# Designing a minibinder against a DUF2017 domain

A phenylalanine on one of the target's helices stands out in this site, amid a hydrophobic surface bordered by a β-strand and a polar loop. The target is a DUF2017 domain-containing protein from Verrucomicrobiota, and the binder has 84 residues.

Target sequence: MKRIEVKLSLDVVAPLLDIIKQAAESLGRTLAAPLAMTDLEPEFRDAWMGELKNGQASDLTVMLALFDGDFFAEGVITLDEVNAEPVVRACAAVRLRLRELYLKTFGDETLETSDVNMMDLEEPTRKAFMAYLFLATLQELIIQHLDESIIES

Starting binder: EEVERVELLRLFMRRHAKLYMKAFREYLRRNGIDVPPFDDDDDAEELLEYILNSDDDDLFDLFVAFFASLLRDPDDGARRRRRQ

The two are predicted to dock like this:
């Protein structure tokens, strides 16, 4: 089974983790990617939404569990074939939430062209943007290092 | 079993080199630090790798200070460095 041990700087990650946790908690009863289900009967719609919300909550729990005692003691988190997909999905959910809460004025073009100078952003927006990028990097690391190992069957 | 060890901070910075170098340039300007200009965003990854791999402790420490400034709470970080 392939594993990745990821070394993190606590001074960098701890401030980002605070805003990541806040964004995750703010999701509460809300899906990060809202769905329009006007075609479904209320009973089936409620059951389906419940399943999606439970899955999101489970994924967020898996992601946040990466930052446990070993992380705070040694600055290391471990990714493997078991937690990889839940973590990728959780990162996507939190990134969508961060965009909604803090980054509404950021278009995809702004993110791609580097048209923003982070020194010009207010501190909450700057932290949210850096958290957004951090989670994107974590997703790509998982995909490149674990997905390639798993997919090459 | 296969275990791979990855330093995420360096990877994170390299993937967003244009943003960090643009911000670093502005940080230097605001602090009056006389550093040669970075000519364009196309060189950002090379410049970042140069900084991160530099034997010049002053340059590396300056970049670390810049990066820390991005993460500080203005009410907390701006005053904490000198209030003790």
């Amino acid at each position: 089974m392939k594993r990745i041990e990821v070394k993190l700087s606590l001074d960098v990650v701890a401030p980002l983790l605070d805003i990541i946790k806040q964004a995750a908690e703010s999701l509460g009863r809300t899906l990060a990617a809202p769905l329009a289900m006007t075609d479904l009967e209320p009973e089936f719609r409620d059951a389906w939404m419940g399943e999606l919300k439970n899955g999101q909550a489970s994924d967020l729990t898996v992601m946040l569990a990466l930052f446990d005692g070993d992380f705070f003691a040694e600055g290391v988190i471990t990714l493997d074939e078991v937690n990889a997909e839940p973590v990728v999905r959780a990162c996507a959910a939190v990134r969508l939430r961060l965009r909604e809460l803090y980054l509404k004025t950021f278009g995809d073009e702004t993110l791609e062209t580097s048209d923003v100078n982070m020194m010009d952003l207010e501190e909450p927006t700057r932290k949210a943007f850096m958290a957004y990028l951090f989670l994107a990097t974590l997703q790509e690391l998982i995909i490149q290092h674990l997905d390639e190992s798993i997919i090459e069957s | 079993e296969e275990v791979e060890r990855v330093e995420l901070l360096r990877l994170f910075m390299r993937r967003h080199a244009k943003l960090y170098m643009k911000a670093f340039r502005e940080y230097l300007r605001r602090n009056g630090i006389d550093v040669p200009p970075f000519d364009d965003d196309d060189d950002a990854e090379e410049l970042l790798e140069y900084i991160l791999n530099s034997d010049d402790d002053d340059l590396f420490d300056l970049f670390v200070a810049f990066f820390a400034s991005l993460l500080r709470d203005p009410d907390d970080g701006a005053r904490r460095r000198r209030r003790q």

Every structure and binding verdict here comes from computation rather than experiment. Each round mutates the best binder so far, called the parent sequence, and is compared with it.

## Round 1: K22R

Q: Is my colleague right that K22R weakens binding?

A: No, predicted binding is comparable, so the parent sequence stays. In the binder's second helix, arginine keeps lysine's contacts with target N117 and adds a salt bridge to target D115, to no evident benefit.

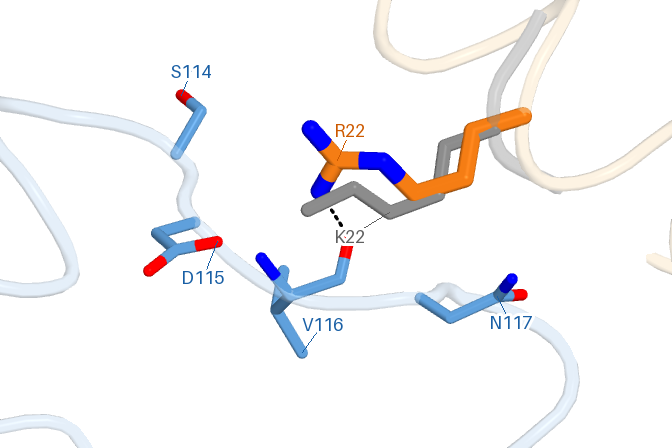
K22R, with the old side chain gray, the new one orange, and target S114, D115, V116 and N117 blue. Throughout, dashed lines are the polar contacts of just the one model drawn; the description keeps to bonds found in a majority of the models.

## Round 2: L8F+R72Y

Q: Could L8F+R72Y boost binding?

A: Yes, binding is predicted to rise, and both mutations carry forward. In the binder's first helix, F8 keeps leucine's contacts with target V6, K7, L8 and F134 and also reaches T137, L138 and L141. Loop residue R72 only grazed the target, whereas tyrosine rests against target P15 and hydrogen-bonds to the D11 backbone. Both rings plausibly cover more hydrophobic surface, but their contributions cannot be separated.

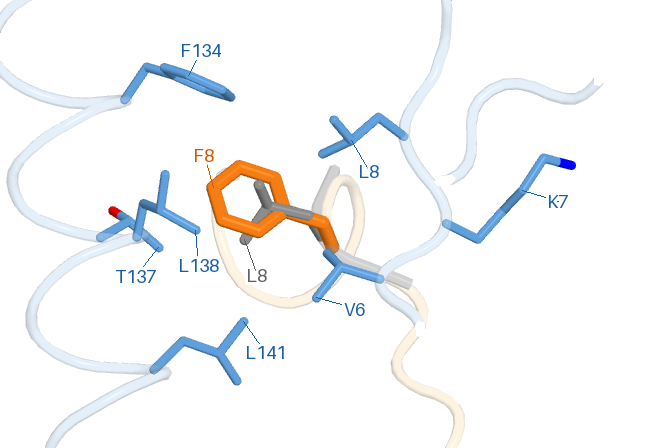
L8F with target V6, K7, L8, F134, T137, L138 and L141.

## Round 3: F12L

Q: How does F12L look for binding?

A: Unremarkable: predicted binding is unchanged, and the mutation is set aside. Leucine in the first helix still meets target L133 and T137 but loses F134, suggesting that the ring is dispensable.

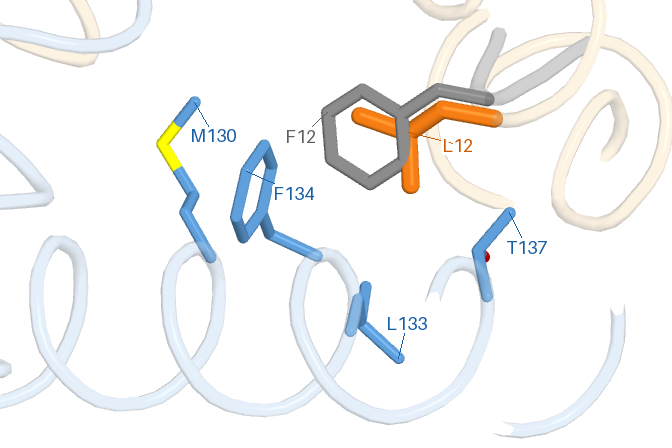
F12L with target M130, L133, F134 and T137.

## Round 4: E4L

Q: My colleague thinks E4L binds more poorly. Is that true?

A: No, it is predicted to bind more strongly and becomes the parent sequence. This strand position keeps its backbone hydrogen bonds to target R3 and E5 and its contact with H145. Leucine adds target I4, a greasy neighbor that probably suits it better than glutamate.

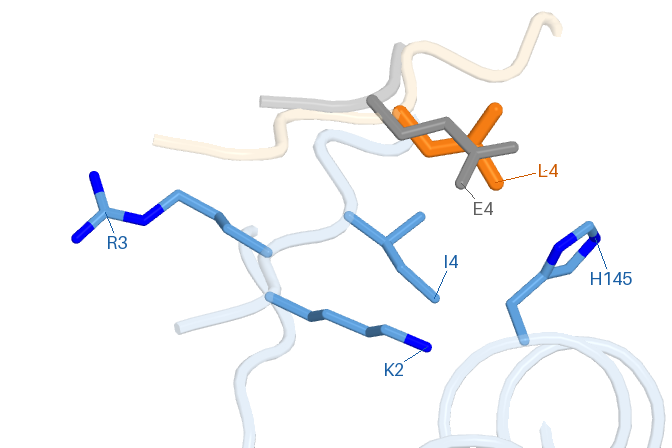
E4L with target K2, R3, I4 and H145.

## Round 5: V3I+R5F

Q: Might V3I+R5F strengthen binding?

A: No, predicted binding falls, so neither is kept. On the binder's strand, I3 still touches target E5 but loses R3. Phenylalanine trades arginine's salt bridge to target E5 for simple contact, likely a poor exchange beside an acid.

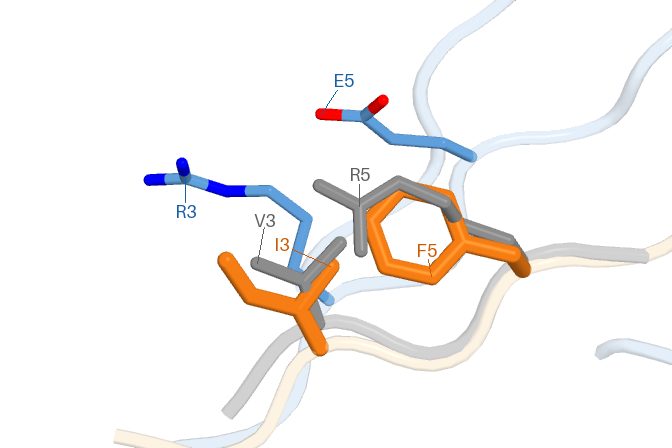
V3I+R5F with target R3 and E5.

## Round 6: F12L+L19A

Q: What is the outlook for F12L+L19A?

A: Promising: modelled binding improves, and the pair joins the parent sequence. Binder L12 now touches only target F134. In the second helix, L19 lay against target S114, V116, M118 and F129; alanine instead makes backbone hydrogen bonds with S114 and M118. Binder H16 also gains a hydrogen bond to target S114. The smaller side chain may let the target's loop approach, although L19A is never tested alone.

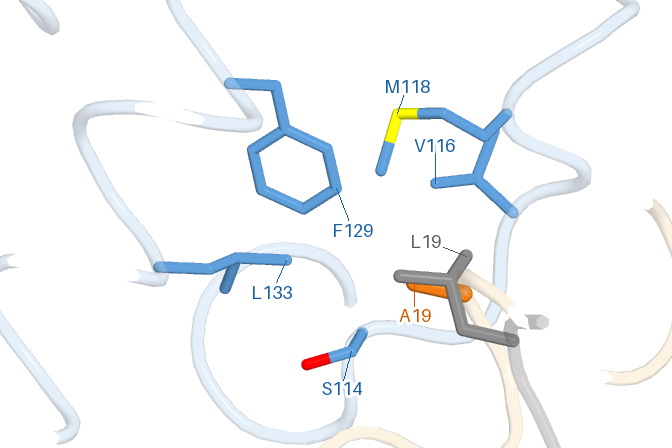
L19A with target S114, V116, M118, F129 and L133.

## Round 7: R5F

Q: Does R5F alone bind more poorly, as my colleague believes?

A: Yes, the prediction agrees, and arginine stays. The salt bridge to target E5 disappears and the pose shifts, putting F5 against target L8, S9 and V12, with its backbone bonded to K7. Binder E2 loses its pairing with target M1 and R3. The salt bridge may help hold the strands in register.

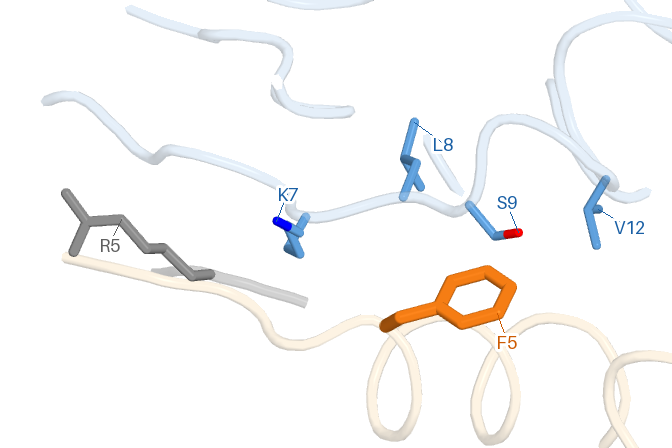
R5F with target K7, L8, S9 and V12, the old binder overlaid on the new pose.

## Round 8: Y50E

Q: Could Y50E raise affinity?

A: No, predicted affinity drops, and tyrosine stays. Neither side chain at this third-helix position makes lasting contact with the target, so direct contacts offer no explanation. An effect on the binder's own fold is possible.

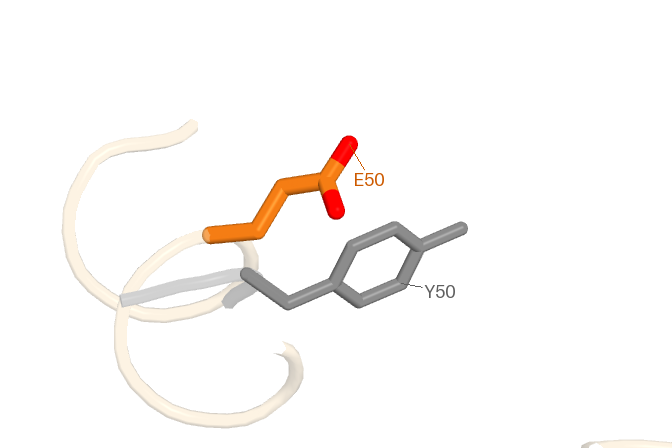
Y50E, with no target residue near enough to draw.

## Round 9: R5F+A23G

Q: How does R5F+A23G fare?

A: Very poorly: computed binding deteriorates sharply, and the pair is dropped. F5 again gives up target E5 for L8, S9 and V12. Binder A23 rested on target M119, which glycine only brushes. Glycine may also loosen the second helix, compounding the loss.

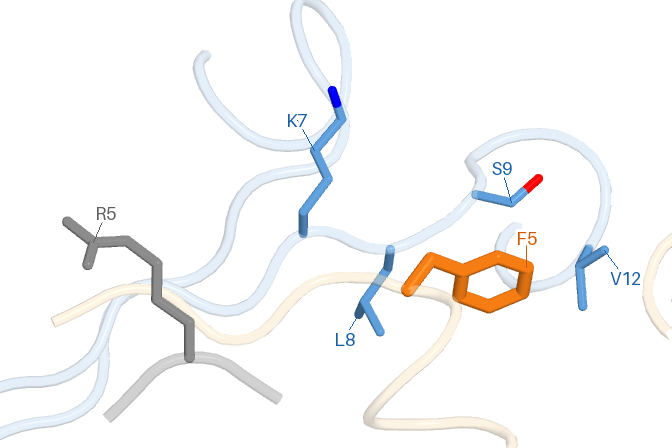
R5F with target K7, L8, S9 and V12, the old binder overlaid on the new pose.

## Round 10: V3I

Q: My colleague expects V3I alone to weaken binding. Do you agree?

A: No, predicted binding is comparable, and the parent sequence stands. Isoleucine touches target E5 as valine does, and both are β-branched residues suited to a strand.

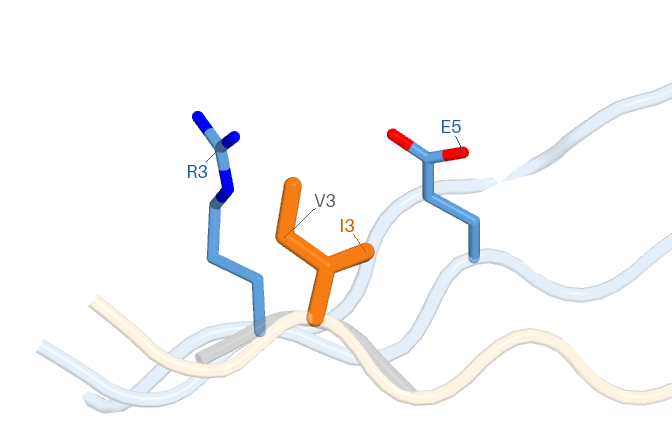
V3I with target R3 and E5.

## Round 11: V3I+R5F

Q: Could V3I+R5F boost binding in the current parent sequence?

A: No, predicted binding falls steeply, and both are discarded. The pose shifts: I3 pairs with target E5 and K7, as binder V6 did, while F5 abandons the salt bridge for target L8, S9 and V12. R5F alone causes a similar slip, making it the likelier culprit.

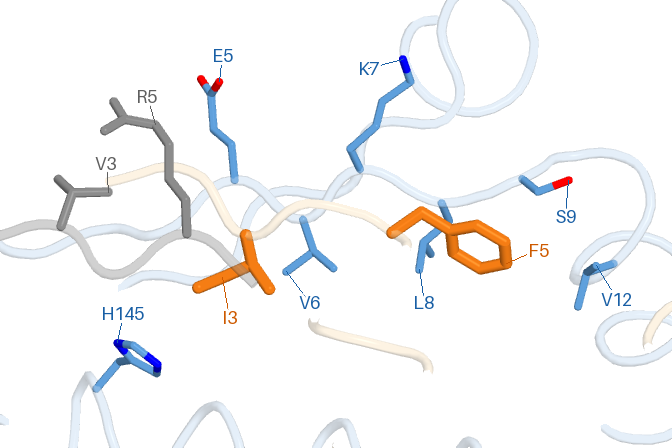
V3I+R5F with target E5, V6, K7, L8, S9, V12 and H145, the old binder overlaid on the new pose.

## Round 12: F8W

Q: How does F8W look?

A: Poor: modelled binding declines, so F8 remains. Tryptophan keeps target L8 and F134 and hydrogen-bonds to T137, but exchanges V6 and L138 for V12 and V13. Binder L9 and L12 lose contacts too, suggesting that the larger ring fits awkwardly.

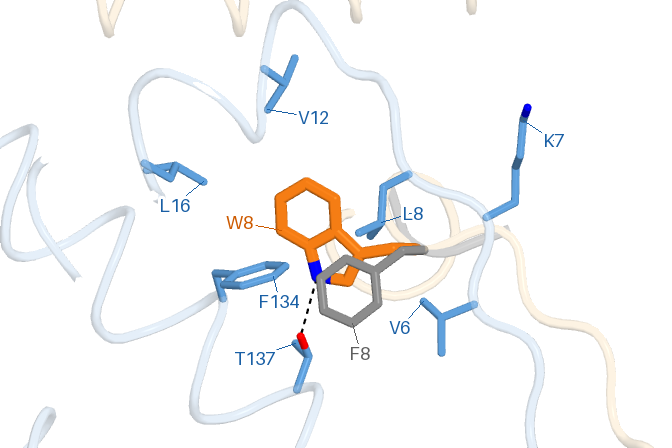
F8W with target V6, K7, L8, V12, L16, F134 and T137.

## Round 13: R5F+F38V

Q: Is R5F+F38V the weaker binder, as my colleague suspects?

A: Yes, it is predicted to be far weaker and is not kept. The salt bridge to target E5 goes, and the pose shifts as with R5F alone. Binder loop position 38 has no consistent target contact either way, leaving the extra loss unexplained.

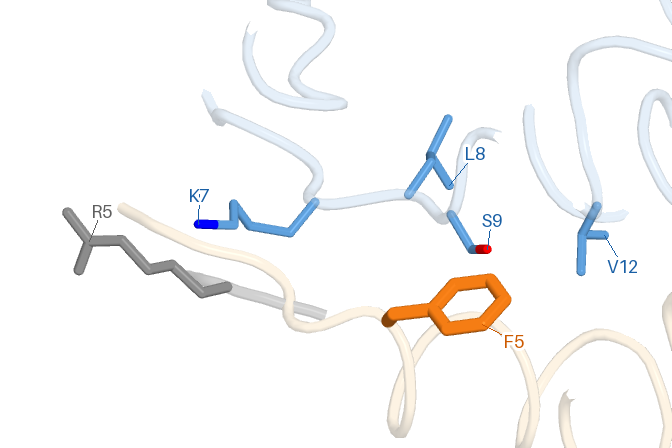
R5F with target K7, L8, S9 and V12, the old binder overlaid on the new pose.

## Round 14: L4T+K22R

Q: Might L4T+K22R improve binding?

A: No, predicted binding drops greatly, and the parent sequence stays. In a shifted pose, T4 loses leucine's strand pairing and its contacts with target I4 and H145, merely skimming K7. R22 lacks the salt bridge that K22 now makes to target D115. Either loss could contribute.

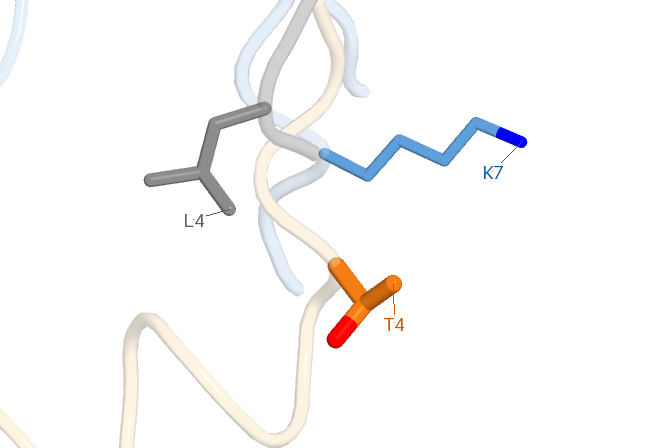
L4T with target K7, the old binder overlaid on the new pose.

## Round 15: R15P+A23M

Q: What about R15P+A23M?

A: Very poor: computed binding is much worse, so neither carries forward. Proline removes the salt bridge to target E140 and probably distorts the binder's first helix. Methionine adds target N117 and M118 to alanine's M119 contact, but its own effect is unknown.

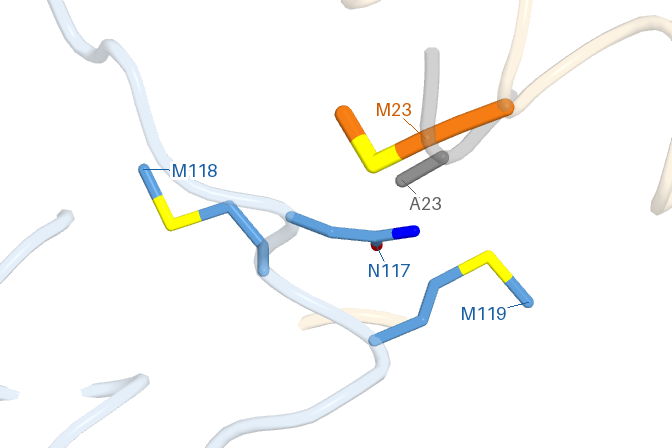
A23M with target N117, M118 and M119.

## Round 16: L4E+Y20F

Q: My colleague says L4E+Y20F binds more poorly. Is that so?

A: Yes, predicted binding is weaker, and the pair is dropped. Glutamate hydrogen-bonds to target H145 but loses I4 and sits near the like-charged E148. In the second helix, F20 keeps target M118 and M130 but loses L133. The result fits round 4, though Y20F may share the cost.

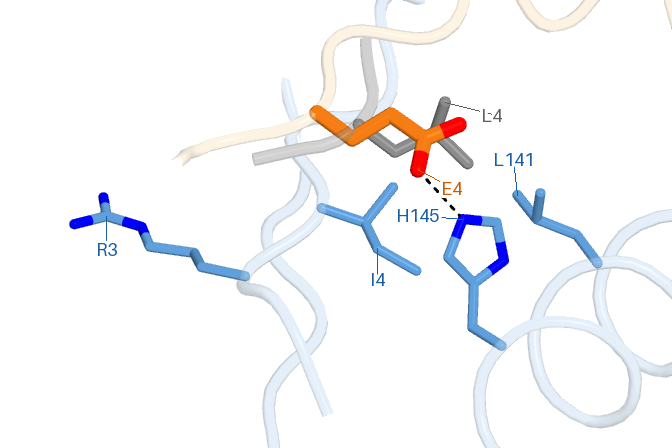
L4E with target R3, I4, L141 and H145.

## Round 17: E2V

Q: Could E2V boost binding?

A: No, binding is expected to stay level, and E2 is retained. Valine gives up the backbone bonds to target M1 and R3 and touches E5 instead of K2, so the strand's tip seems forgiving.

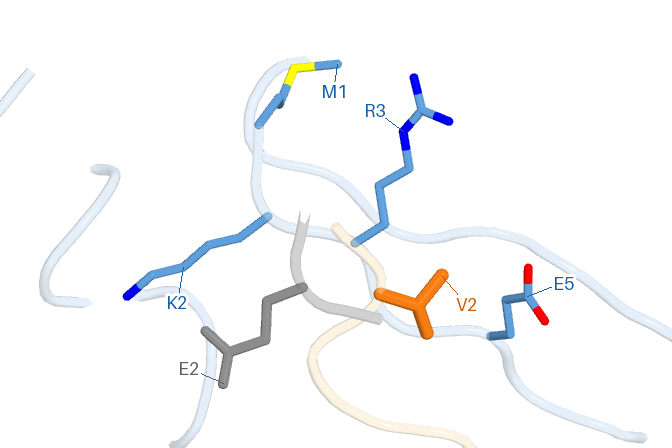
E2V with target M1, K2, R3 and E5.

## Round 18: K22R

Q: How does K22R look in the current parent sequence?

A: Poor: predicted binding weakens, and lysine stays. Arginine keeps the salt bridge to target D115 and adds contact with N117, but binder A19 loses its backbone bonds to target S114 and M118. The round 1 parent had no such bonds at position 19, which may explain why the mutation was neutral there.

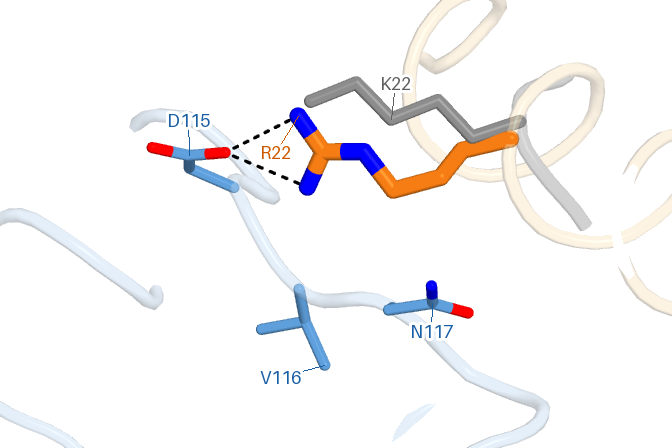
K22R with target D115, V116 and N117.

## The best design

The round 6 design, E4L+L8F+F12L+L19A+R72Y, is the best overall. It has a confidently modelled interface and is predicted to bind far better than the start.

Final binder: EEVLRVEFLRLLMRRHAKAYMKAFREYLRRNGIDVPPFDDDDDAEELLEYILNSDDDDLFDLFVAFFASLLYDPDDGARRRRRQ

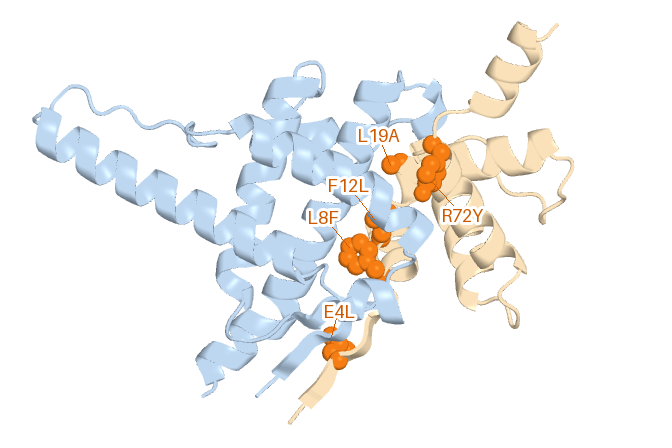
The final complex, with the target pale blue, the binder pale orange, and mutated side chains as orange spheres.

## What this target wants

The predictions favor a binder strand paired with the target's strand, with leucine at position 4 against target I4 and H145 and arginine at 5 facing target E5. Positions 2 and 3 tolerate the substitutions tried.

On the helical face, they favor phenylalanine at 8 beside target F134, while leucine suffices at 12. Along the target's loop, the preferred combination is alanine at 19 with lysine at 22 facing target D115. The best model also uses binder R15 against target E140, Y20 against M118, and Y72 against P15, with F67, L70 and L71 covering target M130.

The predictions argue against phenylalanine at 5, tryptophan at 8, glutamate at 4 or 50, and arginine at 22 alongside A19. Threonine at 4, proline at 15 and glycine at 23 are suspect, though tested only in pairs.